The target, a putative nucleotidyltransferase from Cyanophyceae, had the sequence: MIQSISSAQLASYRAHGQKREQERREYQLLRQQKGWFVARQSAQILKQEFRAKRVKLFGSMLYLKRIHRESDLDIAVEGLIDCQYFQAVTRLLDLSDLSVDLVQVEHINTKLLTIINQEGVDL

The starting design, an 85-residue minibinder, had the sequence: SYRKVEALERDMERFVATRREPYEPGEEDPDFDAIEEAIERYIARLEEEGDPEAVARGRAIEERGRELREEFEELQEERRRRARR

Predicted starting complex, target first:
């Protein structure tokens, strides 16, 4: 006797879920696009202003489905000297609203270095 | 803006923790003034945004940052002393 009401309610729940899923994907795409744009700017700065040798993007920004509201821009740099590290990271943080995690490949553990070398994208 | 203050604190922590390696002659200290000034700028933005809890957490991070600077300066003095041998 009440089966038809339950069916209408189920359809409403599915529509809400599909809308939220689409909104999440749209957010992920926009954040990924912004992340890659800022990463390329960051690499240009690191190479030109700080004389870095190589710069890679790694981490969640490479994988659309892992991107969330708190995803940082993860950048690996080779050849940034220690005395310039704080100047470099603050310079990158000032580029956009994104938070940046800048790691020097000379100072990270072997496990992370392997991940960066295998999965990182040269900028 | 609070995420950026958090990120800078983590950067300072990691930098201090990873520089227990042997000192190299001619090594220059990092620019703590630059990162402290950046933290101050981001906290100022938090004040303009009207988020007093974020401001309070940012001020705690600022104080932690000064402690890290002191810790690093003590570490560097010991490293330089050893290197003069």
């Amino acid at each position: 006797m009440i089966q038809s009401i339950s069916s209408a309610q189920l359809a409403s729940y599915r529509a809400h879920g599909q809308k939220r899923e689409q909104e999440r994907r749209e957010y992920q795409l926009l954040r990924q696009q912004k992340g890659w744009f800022v990463a390329r700017q960051s690499a240009q700065i690191l190479k030109q202003e700080f004389r870095a040798k190589r710069v890679k993007l790694f981490g969640s920004m490479l994988y659309l489905k892992r991107i969330h509201r708190e995803s940082d821009l993860d950048i690996a740099v080779e050849g940034l000297i220690d005395c310039q590290y704080f100047q470099a990271v603050t310079r990158l943080l000032d580029l956009s609203d994104l938070s940046v995690d800048l790691v020097q490949v000379e100072h990270i553990n072997t496990k992370l270095l392997t991940i960066i070398n295998q999965e990182g994208v040269d900028l | 803006s609070y995420r950026k203050v958090e990120a800078l604190e983590r950067d300072m922590e990691r930098f201090v923790a990873t520089r227990r390696e042997p000192y190299e002659p001619g090594e220059e200290d990092p620019d703590f003034d630059a990162i402290e000034e950046a933290i101050e700028r981001y906290i100022a933005r938090l004040e303009e945004e009207g988020d007093p809890e974020a401001v309070a957490r940012g001020r705690a991070i600022e104080e932690r940052g000064r402690e890290l600077r002191e810790e690093f300066e003590e570490l560097q003095e010991e490293r330089r002393r050893r290197a003069r041998r």

The site centred on a target helix bearing Tyr85, Phe86, Val89, Thr90 and Leu93, and on a neighbouring strand from Val100 to Gln104. It also included several acidic residues, among them Glu70, Asp72, Asp82, Asp94 and Asp101. The binder met this surface with its first two helices and the loop between them. All structures and binding outcomes described here came from computation, not experiment.

## Step 1: F32L and I35T

Both replacements fell in the binder's second helix, where Phe32 rested on target Phe86 and Ile35 touched Phe86 and Thr90. Per the model, the pair probably impaired recognition severely relative to the starting design. The variant could not be placed reliably, perhaps because the smaller side chains left Phe86 poorly covered.

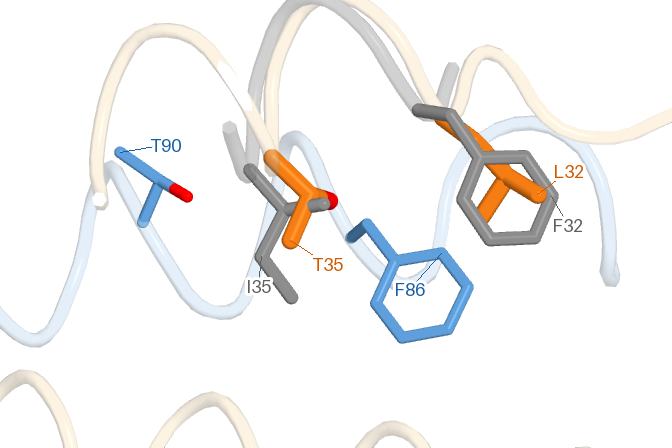
F32L and I35T beside target Phe86 and Thr90, with old side chains gray, new ones orange and target residues blue. In every panel, a dashed line is a polar contact in that particular model; the description keeps to bonds found in a majority of the models.

## Step 2: R14L and P30L

Binder Arg14, in the first helix, formed a salt bridge with target Asp101, while Pro30 in the loop touched target Phe86. Due to the two leucines, the predicted interaction was badly undermined. No dependable complex emerged. Leucine cannot pair with an acid, though the altered loop may also have mattered.

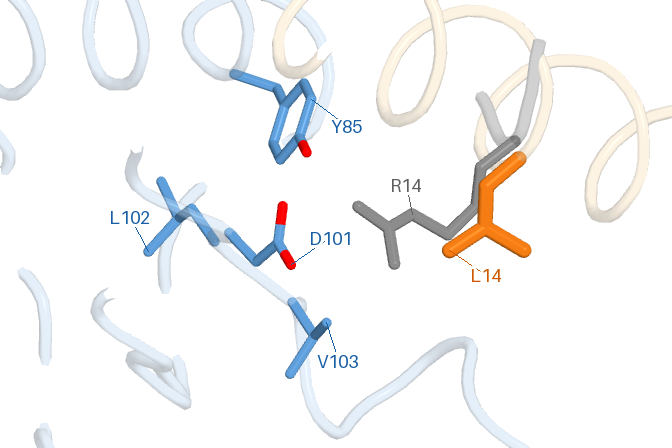
R14L near target Tyr85, Asp101, Leu102 and Val103.

## Step 3: T18F and F32I

Thr18, in the binder's first helix, only grazed target His107, and binder Phe32 lay against target Phe86. The replacements were predicted to be highly unfavorable for binding. The geometry was uncertain, so added bulk at position 18 and the missing ring at 32 both remained possible causes.

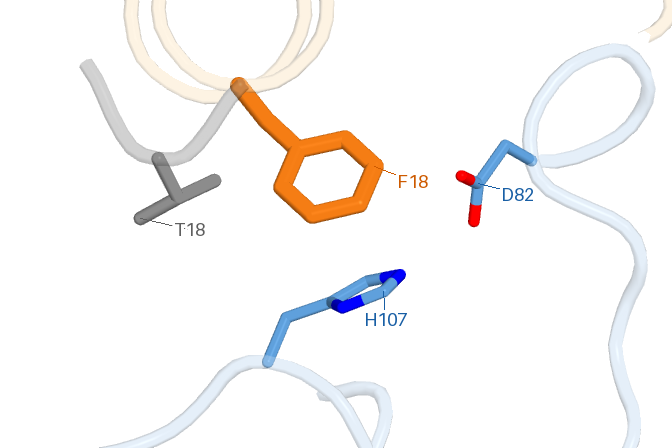
T18F near target Asp82 and His107.

## Step 4: R10N and F32L

Arg10, in the binder's first helix, paired with target Asp72 and was replaced along with Phe32, a partner of target Phe86. With R10N and F32L, modelled binding weakened sharply. Neither new residue kept a steady contact, and binder Ile35 lost target Thr90. Both side chains were probably too short, and asparagine also lacked the charge.

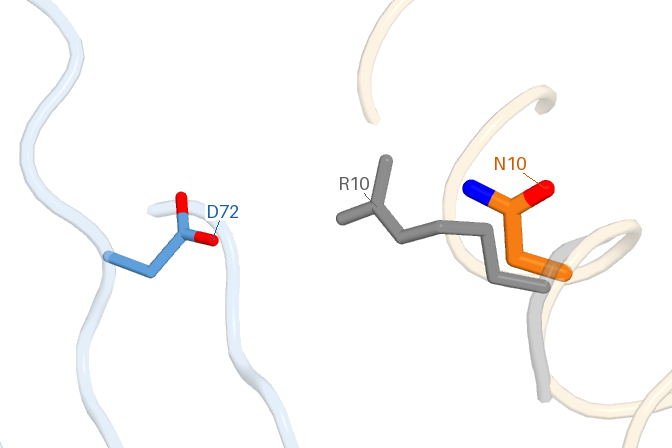
R10N beside target Asp72.

## Step 5: K4H and R10K

Early in the first helix, binder Lys4 hydrogen-bonded to the target backbone at Leu93 and Ser96 and leaned on Leu93 and Asp97. Binder Arg10 bridged to target Asp72. The replacements merited attention because they greatly impaired predicted binding. No reliable arrangement was found. Since R10K kept its charge, histidine's shorter reach was a plausible but unproven cause.

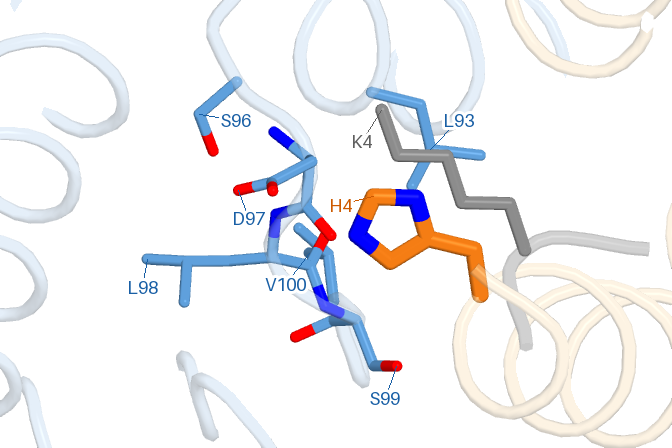
K4H near target Leu93 and Ser96 through Val100.

## Step 6: F15W and R41I

Binder Phe15, in the first helix, sat against target Asp82, Tyr85 and Phe86, while Arg41, in the second, paired with target Asp94. According to the model, the replacements probably damaged recognition severely. The binder's position became uncertain. Tryptophan may have crowded its neighbours, and isoleucine could not supply the salt bridge.

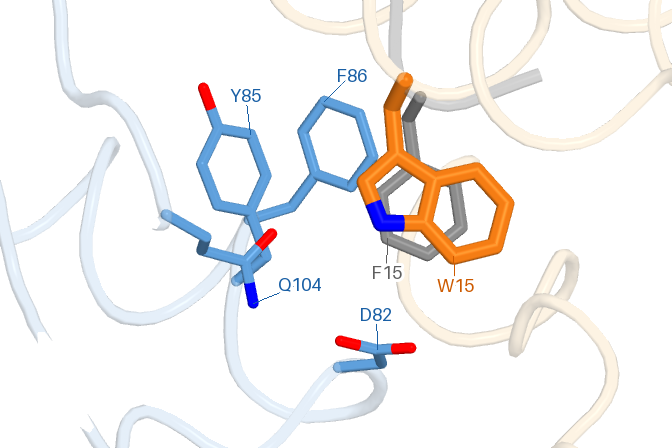
F15W among target Asp82, Tyr85, Phe86 and Gln104.

## Step 7: K4F and A34N

Binder Lys4 bonded to the target backbone, whereas Ala34, in the second helix, merely brushed target Gln87 and Thr90. Owing to these replacements, the computed interaction was heavily undermined. The model offered no trustworthy complex, possibly because a phenyl ring cannot donate lysine's hydrogen bonds.

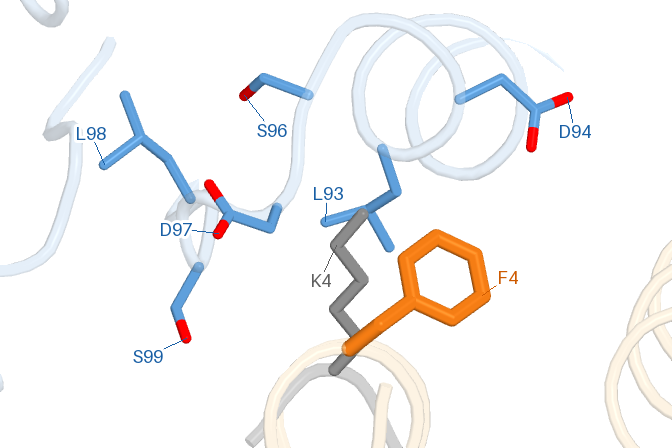
K4F near target Leu93, Asp94 and Ser96 through Ser99.

## Step 8: K4L and R14L

Leucines replaced binder Lys4, beside target Leu93 and Asp97, and binder Arg14, the partner of target Asp101. The combination was strongly unfavorable for predicted binding, and the starting design remained the best design so far. No contacts could be assigned, but removing two positive charges probably suited this acidic surface poorly.

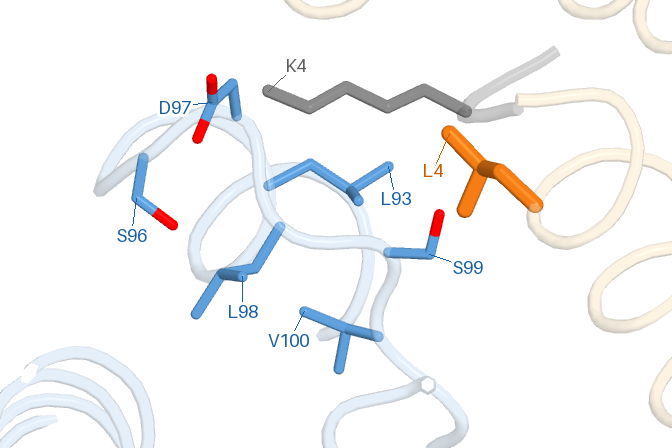
K4L near target Leu93 and Ser96 through Val100.

## Step 9: D11L and G26E

Asp11, in the binder's first helix, touched and hydrogen-bonded to target Tyr85 and lay close to target Asp101. Gly26, in the loop, had no steady partner. With D11L and G26E, predicted binding improved, and both were carried forward.

Leu11 gave up the Tyr85 contacts but rested on target Val89 and Asp101, and binder Tyr23 gained a hydrogen bond to target Asp82. Glu26 made no lasting contact. Relief of repulsion between the two aspartates was the likeliest explanation, although neither replacement was tested alone.

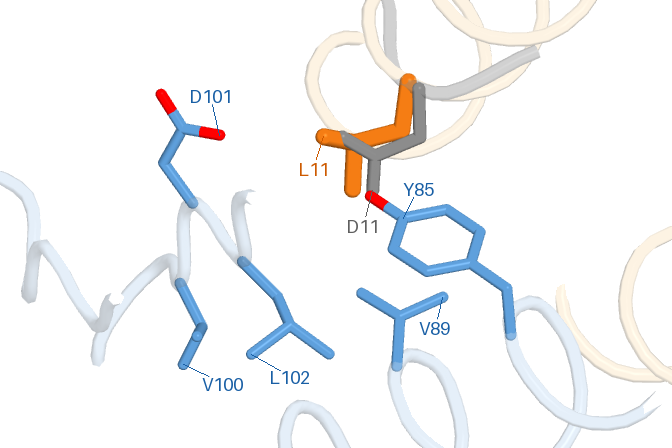
D11L among target Tyr85, Val89, Val100, Asp101 and Leu102.

## Step 10: F15L and P30I

Binder Phe15 and Pro30 both touched target Phe86, and Phe15 also met target Asp82 and Tyr85. Their replacement was instructive because modelled binding fell far below that of the step 9 design. No clear binding mode remained, suggesting that branched side chains substituted poorly for one or both rings.

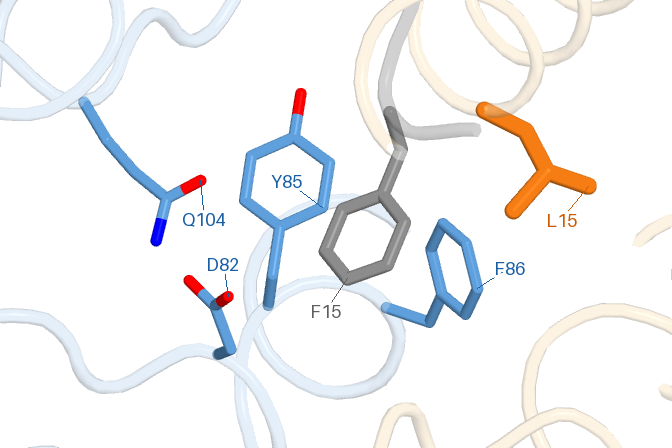
F15L laid onto the earlier design's pose, near target Asp82, Tyr85, Phe86 and Gln104.

## Step 11: L11Q and E27Y

Binder Leu11 lay against target Val89 and Asp101, while Glu27, in the loop, had no consistent contact. Per the model, L11Q and E27Y probably enhanced recognition, and the variant became the best design so far.

Gln11 kept leucine's contacts, regained the packing and hydrogen bond with target Tyr85, and bonded to the target backbone at Val100 and Leu102. Tyr27 only skimmed target Asp82 and His107. Elsewhere, binder Lys4 added a backbone bond to target Leu98, and binder Ala7 and Arg14 settled against target Leu93 and Val103, respectively. Binder Tyr23 lost its bond to Asp82, and Ala34 its contact with Gln87. A neutral amide probably suited position 11 because it could bond to the strand without repelling Asp101, though Tyr27 may have contributed.

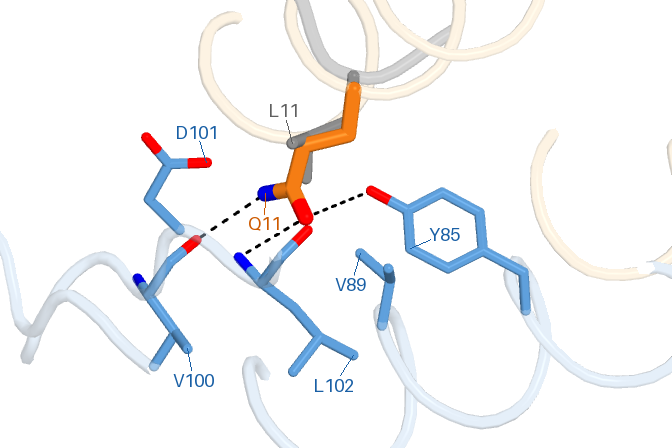
L11Q among target Tyr85, Val89, Val100, Asp101 and Leu102.

## Step 12: Q11W and R14F

Binder Gln11 linked target Tyr85 to the strand, where binder Arg14 engaged Asp101 and Val103. Due to the two aromatic replacements, the predicted interaction was severely undermined. The complex could not be modelled with confidence. The bulky rings probably could not reproduce the polar contacts along the strand.

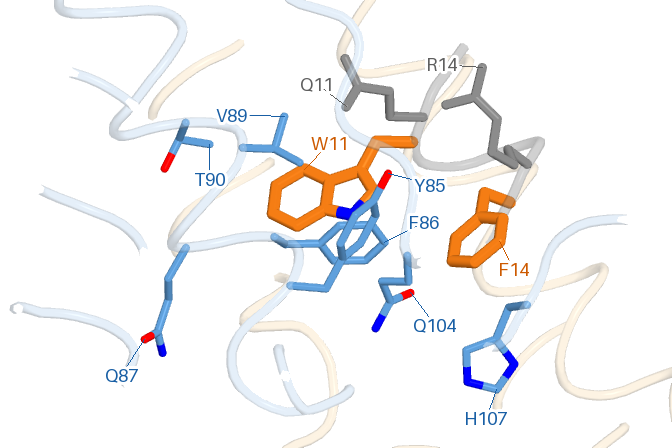
Q11W and R14F laid onto the earlier design's pose, with target Tyr85, Phe86, Gln87, Val89, Thr90, Gln104 and His107.

## Step 13: E28D and F32E

Glu28, in the binder's loop, touched target Cys83, and binder Phe32 covered target Phe86. The replacements were computed to be very unfavorable for binding. No convincing placement resulted. A carboxylate facing Phe86 seemed the greater liability, but the shorter loop side chain could not be discounted.

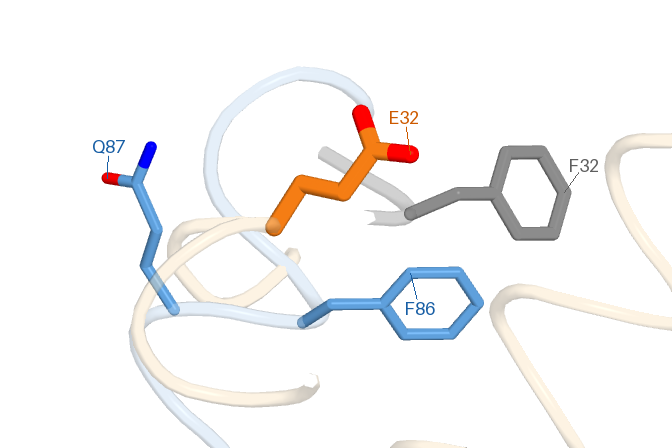
F32E laid onto the earlier design's pose, beside target Phe86 and Gln87.

## Step 14: K4N and F32Y

Binder Lys4 now bonded to the target backbone at Leu93, Ser96 and Leu98, while Phe32 still met target Phe86. With K4N and F32Y, predicted binding weakened greatly. The new contacts were unresolved. Asparagine may have fallen short of the backbone, and tyrosine's hydroxyl may have fitted poorly.

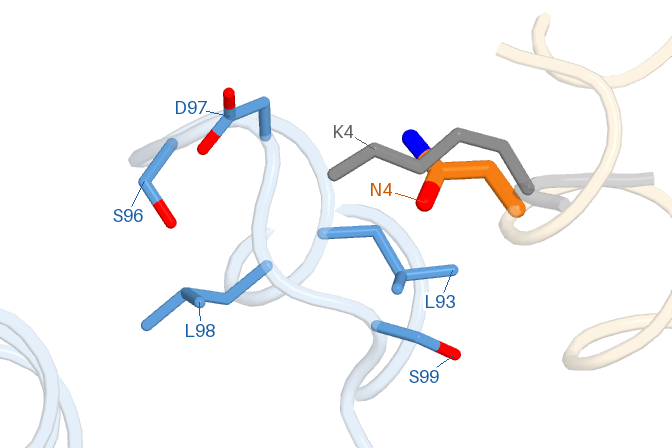
K4N near target Leu93 and Ser96 through Ser99.

## Step 15: R14E and F15V

Binder Arg14 contacted target Asp101 and Val103, and binder Phe15 contacted target Asp82, Tyr85 and Phe86. The replacements were notable for a large loss of predicted binding.

Glu14 held no steady contact, probably being repelled by Asp101, and Val15 kept only Tyr85 and Phe86. Binder Lys4 lost its packing against target Leu93 and Asp97 and its bond to Leu98. A new bond from binder Gln11 to Asp101, and closer contact of binder Tyr27 with Asp82 and His107, evidently did not compensate.

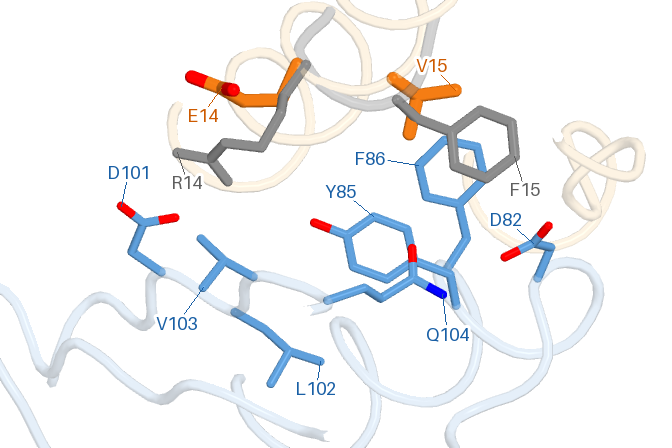
R14E and F15V near target Asp82, Tyr85, Phe86 and Asp101 through Gln104.

## Step 16: K4E and Y42T

Binder Lys4 and Tyr42, the latter in the second helix, both bonded to the backbone of target Leu93, and Tyr42 also bonded to target Asp94. In the model, the replacements probably impaired recognition drastically. No reliable structure emerged. Glutamate was likely unwelcome beside backbone carbonyls and target Asp97, and threonine lacked tyrosine's reach.

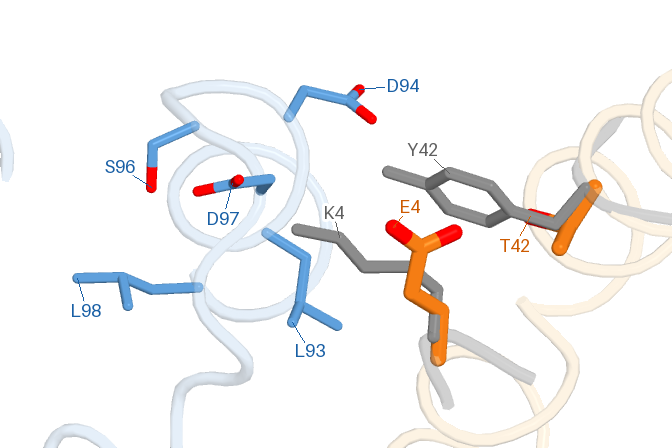
K4E and Y42T laid onto the earlier design's pose, near target Leu93, Asp94 and Ser96 through Leu98.

## The resulting design

The best design overall came from step 11 and was predicted to bind far better than the start. It carried D11Q (by way of leucine), G26E and E27Y, giving the sequence: SYRKVEALERQMERFVATRREPYEPEYEDPDFDAIEEAIERYIARLEEEGDPEAVARGRAIEERGRELREEFEELQEERRRRARR

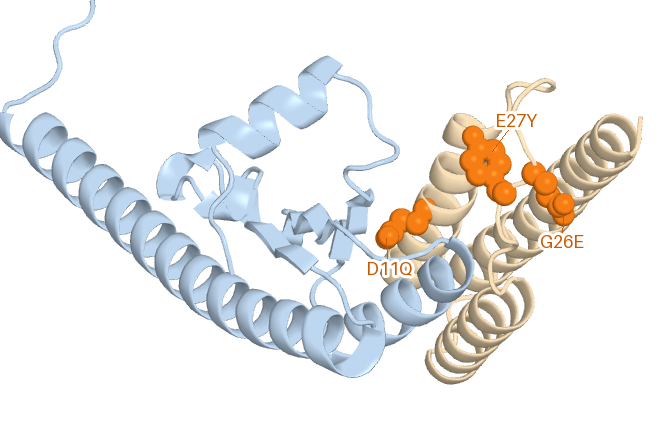
The final complex, with the target pale blue, the binder pale orange and side chains that differ from the start as orange spheres.

The predictions favored a neutral residue at binder position 11, with glutamine the best of those tried, bonding to target Tyr85 and the strand backbone. They also favored nonpolar cover for target Phe86 from binder Phe15, Pro30, Phe32 and Ile35. Around this core, the preferred design kept Lys4 against the backbone at the end of the target helix, Tyr42 bonded to target Asp94, and Arg10, Arg14 and Arg41 opposite target Asp72, Asp101 and Asp94, respectively.

The predictions disfavored acids facing target Asp101, loss of the positive side chains, aromatic bulk at binder positions 11 and 14, and every substitute tried for Lys4, Phe15 or Phe32. Because replacements always came in pairs, each preference at a single position remained an inference.